The target is a Toprim domain-containing protein from a Thermoproteota archaeon, and the sequence used here may be just one domain of it. The site is a mostly helical surface where hydrophobic side chains lie among charged and polar ones.

Target sequence: MTQIKDHPRHRNRISFLTKEKLEEIMDWAKALSELAAEESCTIIVEGQRDMSSLRSLGVKGNYEFVREIIQSLKEGLQDEFNGHTYVILTDFDREGKLLHLNLKTMLSSLGAKIIEWPRTRYLKLGLPPKIEEAYNFVSKRRNK

The starting design, an 87-residue minibinder: MISFEEFIKKFEDKEDYELLFFYAFIFKKLEKKLSISSFVELAEGFANGKGEEVLYKVLSKYFSEEEIEEIIEQAEEKYEKYLEEIK

A model of the two together, with the target as the first chain:
């Protein structure tokens, strides 16, 4: 007599975001978009997927990639940073945190202004540590 | 005297937050001495997951092993003071 073993499905039901949490995230995205709409303000991300994720979440504005910042400095264009404002949204893993600290220190020394609240608030909103996952995280947990 | 291996050992057992505090303190000491090329080297190192190795290399351009040890000790003291302040 063959016993049929019931295999429970490993289906983790995604908890929907509360209305209040979703509003906090969207308010954050709106506030950041207003900050980054200024021509002299730029959001720094590690790559294209990070930018796409943030834009899909509603964060409009000027973006630059870390590699573009590095290349400009290698080309001797450091004067372009003076008087410019940056928001640094590298990932929140160990290397991304260290990259943030280095960029903050370097760009500040060149006369740039670094605005920290978008980064500081990001994790408190419950968003995933990898920026590229932010939109998918929210879209999967949005109550329709 | 602190070798590269001894430098890395100071950070291996630390939590991520303590490690970030150490890097912040060290960067504060470095910002008056670093060239732009050194900051670029650090940025590339962190972007490629080799940040500790590159940081030691950069520190060694400007500081003796004795000075690096002193900087690390100062960072440890400041971190402990910070912990007391947020108690």
């Amino acid at each position: 007599m063959t016993q049929i073993k019931d295999h429970p499905r490993h289906r983790n039901r995604i908890s929907f975001l509360t209305k209040e949490k979703l509003e906090e995230i969207m308010d954050w995205a709106k506030a950041l978009s207003e900050l980054a709409a200024e021509e002299s303000c730029t959001i720094i991300v590690e790559g294209q997927r990070d930018m796409s994720s943030l834009r899909s979440l509603g964060v409009k504005g000027n973006y630059e990639f870390v590699r573009e910042i590095i290349q400009s400095l290698k080309e001797g264009l450091q004067d372009e940073f003076n008087g410019h404002t940056y928001v640094i949204l590298t990932d929140f893993d160990r290397e991304g945190k260290l990259l943030h600290l280095n960029l903050k220190t370097m760009l500040s020394s060149l006369g740039a202004k670094i605005i920290e609240w978008p980064r500081t608030r990001y994790l408190k909103l419950g968003l995933p540590p990898k920026i590229e996952e932010a939109y998918n995280f929210v879209s999967k947990r949005r109550n329709k | 005297m602190i070798s590269f291996e001894e430098f890395i050992k100071k950070f291996e057992d630390k939590e991520d937050y303590e490690l970030l505090f150490f890097y912040a303190f060290i960067f504060k000491k470095l910002e008056k001495k670093l060239s732009i090329s050194s900051f670029v080297e650090l940025a590339e190192g962190f972007a490629n997951g080799k940040g500790e190795e590159v940081l030691y290399k950069v520190l060694s351009k400007y500081f003796s092993e004795e000075e690096i040890e002193e900087i690390i000790e100062q960072a440890e003291e400041k971190y402990e003071k910070y912990l007391e302040e947020i108690k």

Its second and third helices make most of the contact, reaching from target Arg94 and Leu98 across to Ile70 and Leu73. All structures and outcomes here are computed predictions, with no experimental confirmation. Each design is compared with the parent sequence, meaning the best one so far.

Changing alanine 43 to tryptophan ranks far worse. Binder Ala43 sits in the third helix against target Ile70, and with tryptophan there, no reliable binding pose is predicted. The likely reason is that a space suited to a methyl group cannot take an indole ring. Alanine stays.

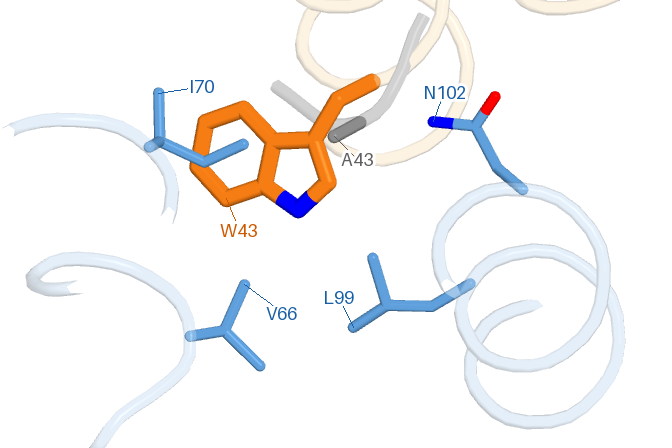
Alanine 43 to tryptophan near target Val66, Ile70, Leu99 and Asn102, with the old side chain gray, the new one orange and target residues blue. Throughout, dashed lines are the polar contacts of just the one model drawn; only those that persist from model to model count as bonds in the text.

Phenylalanine 39 to methionine, in the same helix, is predicted to be neutral. The phenylalanine touches target Thr105 and Met106 and has a backbone hydrogen bond with Asn102, while methionine keeps only the Met106 contact. A flexible hydrophobic side chain seems an adequate stand-in, but the parent sequence is retained.

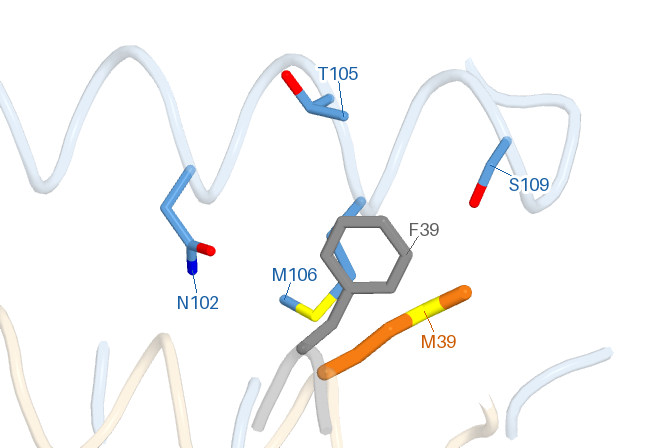
Phenylalanine 39 to methionine, with target Asn102, Thr105, Met106 and Ser109.

The next design combines lysine 14 to tyrosine with phenylalanine 27 to leucine, and ranks far better. Binder position 14, in a loop, goes from no lasting contact to a backbone hydrogen bond with target Arg94. In the second helix, Leu27 keeps the contact with target Leu101 and trades Asn102 for Thr105. Binder Asp16 also gains a salt bridge to Arg94, and binder Tyr23 a hydrogen bond to Asn102, although Ile36 leaves target Leu73. The smaller leucine may let the helix settle differently, but neither substitution is tested alone. Both are carried forward.

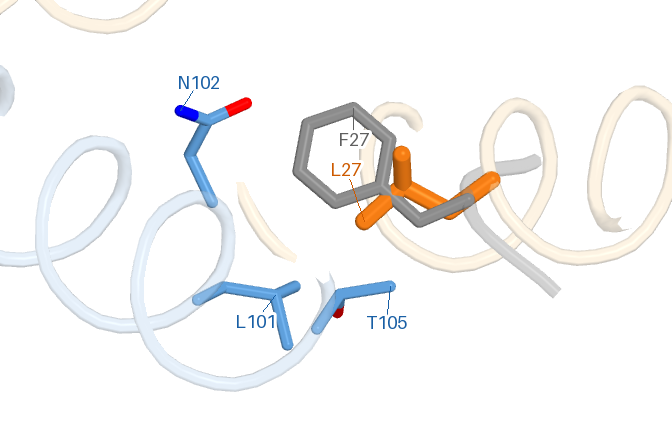
Phenylalanine 27 to leucine beside target Leu101, Asn102 and Thr105.

Leucine 20 to isoleucine together with alanine 47 to lysine ranks much lower. Binder Leu20 lies against target Lys97, Leu98 and Leu101, whereas isoleucine reaches only Lys97. Lys47, in the third helix, just grazes target Val66 and Leu99, and binder Phe46 loses touch with Asn102. Poorer packing by the beta-branched isoleucine could be responsible, as could a charge placed next to hydrophobic residues. Both are dropped.

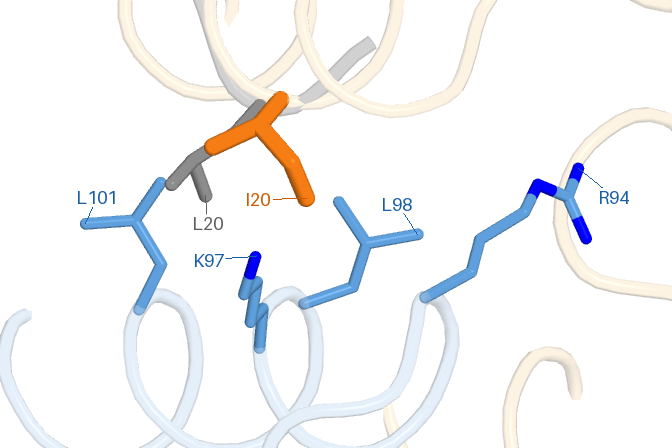
Leucine 20 to isoleucine among target Arg94, Lys97, Leu98 and Leu101.

With serine 37 to lysine, the design ranks higher. Neither side chain makes lasting contact with the target from this third-helix position, so local contacts do not explain the gain. Elsewhere, the binder's first helix picks up target His100, Lys104 and Thr105, while the backbone hydrogen bonds from binder Phe11 and Tyr14 to Arg94 disappear. Lysine favors helices more than serine does, which might matter indirectly. Lys37 joins the parent sequence.

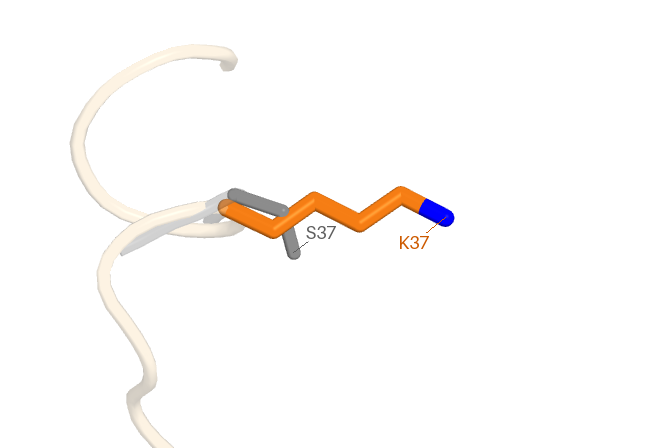
Serine 37 to lysine, with no target residue near enough to draw.

Combining phenylalanine 7 to leucine, glutamate 15 to glutamine and phenylalanine 46 to leucine is predicted to be strongly deleterious. The pose shifts, and binder position 7 loses target Thr105. Binder Glu15 has a salt bridge to target Arg119 and contacts with Phe92, Lys97 and Leu123, but the uncharged glutamine merely brushes Arg94. Binder Leu46 still meets target Leu98, Leu99 and Asn102, as the phenylalanine does. The visible losses are thus near the binder's N-terminus, though the smaller residue at 46 may contribute. None is kept.

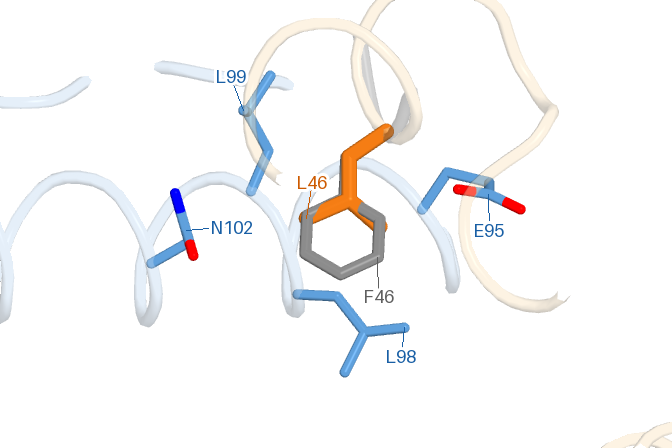
Binder phenylalanine 46 to leucine, facing target Glu95, Leu98, Leu99 and Asn102.

A design with tyrosine 17 to glutamate, tyrosine 23 to leucine and alanine 47 to leucine ranks better. Binder position 17 has no stable contact either way. Leu23 stays against target Leu98 and Leu101 but gives up the tyrosine's hydrogen bond to Asn102. Where Ala47 only skims target Val66 and Leu99, leucine rests against both and extends to target Glu46 and Arg67. The pose moves again, releasing the first helix from target His100, Lys104 and Thr105 and restoring the backbone hydrogen bonds to Arg94. Better filling around position 47 is a plausible cause, although it is not isolated. All three enter the parent sequence.

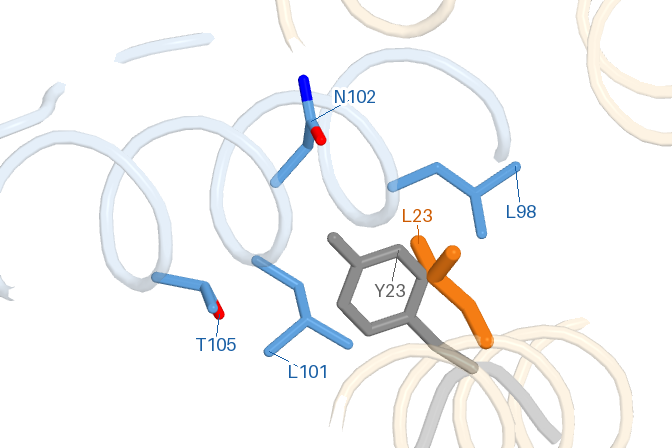
Tyrosine 23 to leucine, with target Leu98, Leu101, Asn102 and Thr105.

Valine 40 to alanine leaves the ranking about where it is. This third-helix residue loses its contact with target Lys74 but keeps Leu73, which suggests that the valine's extra bulk adds little. The parent sequence keeps Val40.

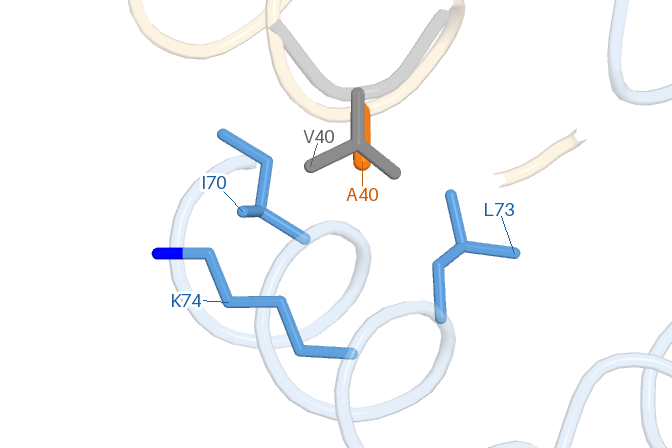
Valine 40 to alanine next to target Ile70, Leu73 and Lys74.

Tyrosine 14 to phenylalanine, leucine 19 to arginine and leucine 47 to isoleucine together rank far lower. Binder Phe14 lacks the backbone hydrogen bond to target Arg94. Arg19, in the second helix, loses target Leu98 and sets a positive charge beside Arg94. Ile47 holds Val66 and Leu99 but no longer reaches target Glu46 or Arg67. Binder Asp16 also loses its salt bridge to Lys97. Charge repulsion is a reasonable suspect, as is the reduced packing, and the set is discarded.

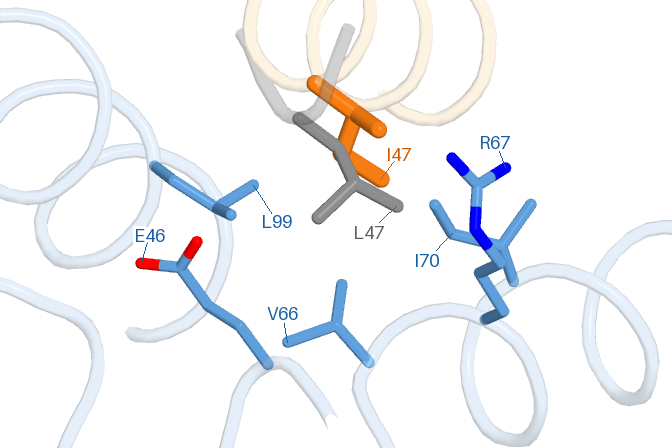
Leucine 47 to isoleucine near target Glu46, Val66, Arg67, Ile70 and Leu99.

Three substitutions in the third helix, phenylalanine 39 to threonine, phenylalanine 46 to tyrosine and leucine 47 to phenylalanine, rank far worse. The complex has no dependable predicted pose, so there are no new contacts to read. In the parent sequence these residues cover target Met106, Leu98, Leu99 and Val66, among others. Shrinking one, adding a hydroxyl to another and enlarging the third could each disturb that fit. The parent sequence stands.

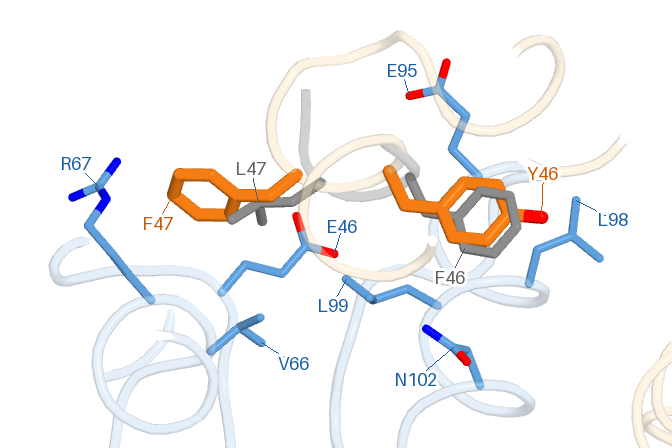
Binder leucine 47 to phenylalanine and phenylalanine 46 to tyrosine, with target residues including Val66, Arg67, Leu98, Leu99 and Asn102.

Pairing aspartate 16 to glutamine with phenylalanine 39 to threonine is predicted to be highly deleterious. From the second helix, binder Asp16 forms salt bridges with target Arg94 and Lys97. Glutamine still touches Arg94 and hydrogen bonds to Lys97, but offers no charge. Thr39 keeps target Asn102 and Met106 and loses Thr105. Methionine loses Thr105 too without penalty, so the missing charge or threonine's small, polar side chain seems a likelier cause. Neither substitution is retained.

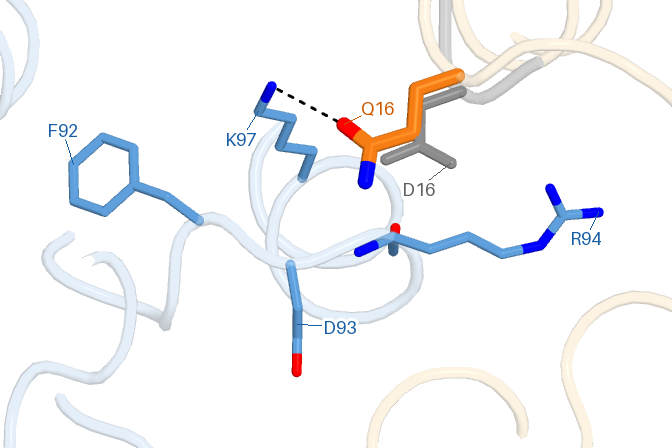
Aspartate 16 to glutamine beside target Phe92, Asp93, Arg94 and Lys97.

The design carrying phenylalanine 11 to tyrosine, leucine 19 to valine and valine 40 to threonine ranks much worse. Binder Tyr11 actually adds contact with target Arg94 and a hydrogen bond to Glu95, and Val19 still touches Arg94 and Leu98. Thr40 loses target Lys74, as the tolerated alanine does. Farther away, binder Glu44 leaves target Ile70, and binder Glu52 loses its salt bridge to Arg94. Two new beta-branched residues in helices may unsettle the fit, but the contacts single out no cause. All three are set aside.

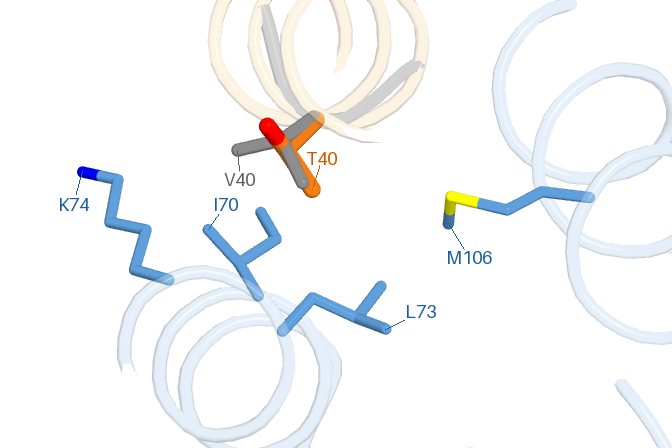
Valine 40 to threonine, with target Ile70, Leu73, Lys74 and Met106.

Glutamate 31 to leucine ranks far lower. The glutamate, in a binder loop, has no persistent target contact, while leucine rests against target Thr105. That added contact does not account for the drop. Perhaps the loop is better served by a polar residue, and Glu31 stays.

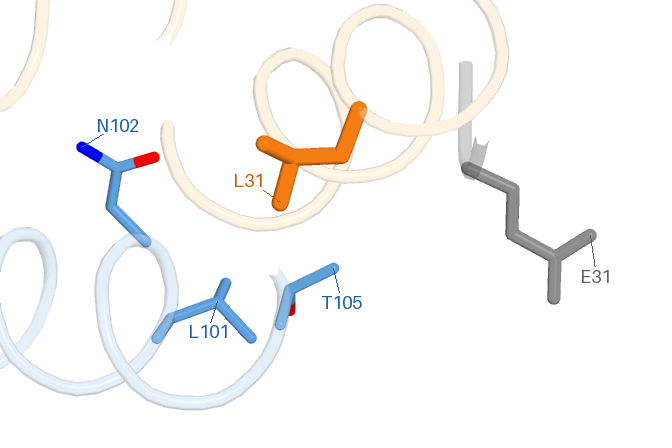
Glutamate 31 to leucine near target Leu101, Asn102 and Thr105, with the old binder overlaid on the new pose.

Methionine 1 to glycine plus glutamate 12 to aspartate makes no real difference to the ranking. These positions, at the binder's N-terminus and in its first helix, engage the target neither before nor after. The parent sequence is unchanged.

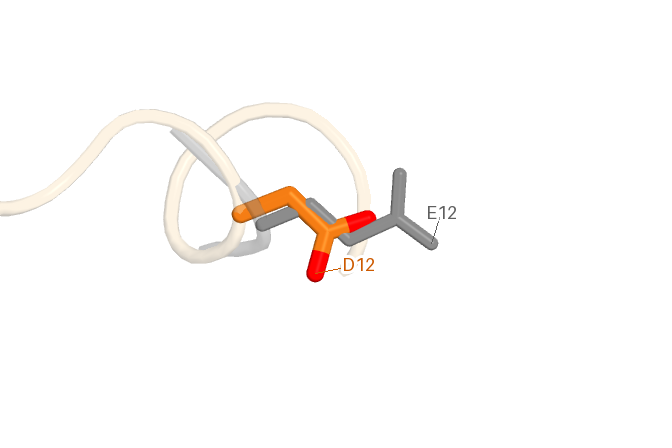
Glutamate 12 to aspartate, with no target residue within drawing range.

Asparagine 48 to aspartate is predicted to be neutral. In the third helix, a glancing contact with target Arg67 becomes a salt bridge. Charge pairs at an interface edge compete with water, which may be why this one brings no gain. It is not carried forward.

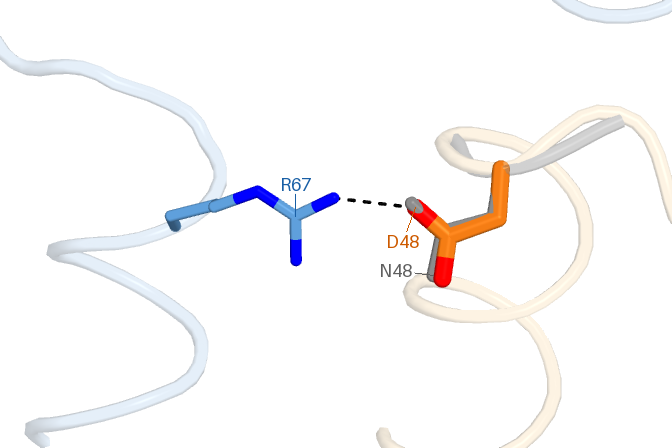
Asparagine 48 to aspartate and target Arg67.

Tyrosine 82 to leucine ranks level with the parent sequence. Neither side chain makes lasting target contact from the binder's fifth helix, consistent with the lack of effect, and tyrosine remains.

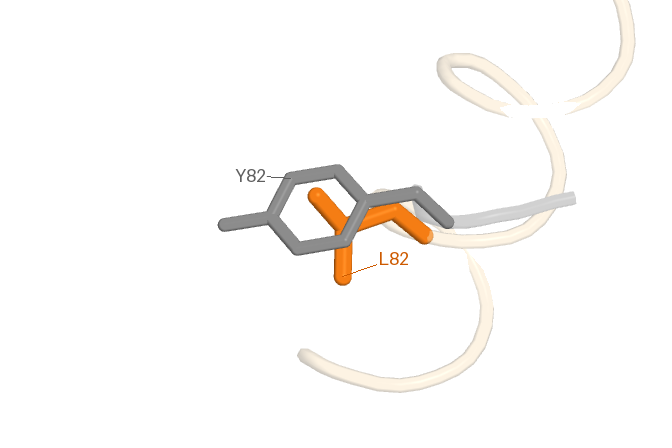
Tyrosine 82 to leucine, with no target residue close enough to show.

The best design overall carries Tyr14, Glu17, Leu23, Leu27, Lys37 and Leu47. It ranks far better than the start, and its interface is predicted with confidence.

Final sequence: MISFEEFIKKFEDYEDEELLFFLAFILKKLEKKLSIKSFVELAEGFLNGKGEEVLYKVLSKYFSEEEIEEIIEQAEEKYEKYLEEIK

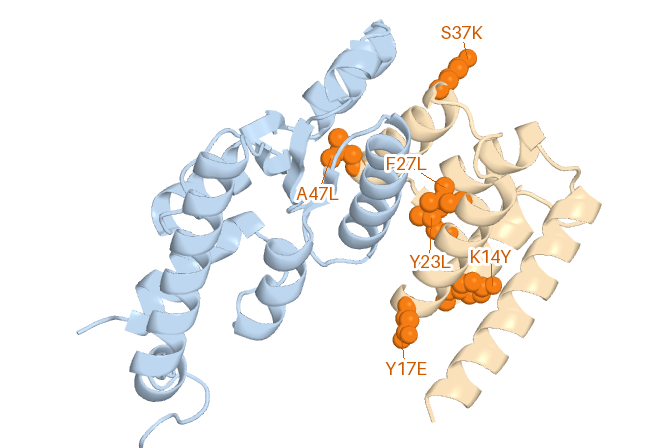
The final complex, with the target pale blue, the binder pale orange and side chains that differ from the start as orange spheres.

For this target, the predictions favor two binder helices presenting closely fitted hydrophobic side chains. On the second helix, leucines at 19, 20, 23 and 27 together cover target Leu98 and Leu101. On the third, binder Phe46 and Leu47 cover target Leu98, Leu99 and Val66, and Ile36 lies against target Leu73 and Leu110. Binder position 39 accepts phenylalanine or methionine against target Met106, position 40 accepts valine or alanine, and position 43 appears to need a small residue facing target Ile70.

Around that core, the favored design meets the target's positive charges with acids: binder Asp16 with Arg94 and Lys97, Glu52 with Arg94, and Glu44 with Lys74. Binder Phe11 and Tyr14 add backbone hydrogen bonds to Arg94.

The clearest things to avoid are tryptophan at binder position 43 and leucine at 31. The predictions also lean against a positive charge at 19, a neutral residue at 16, threonine at 39 and replacing the leucines at 20 or 47, though these appear only in combination with other substitutions. An extra contact or salt bridge does not by itself make a design rank higher.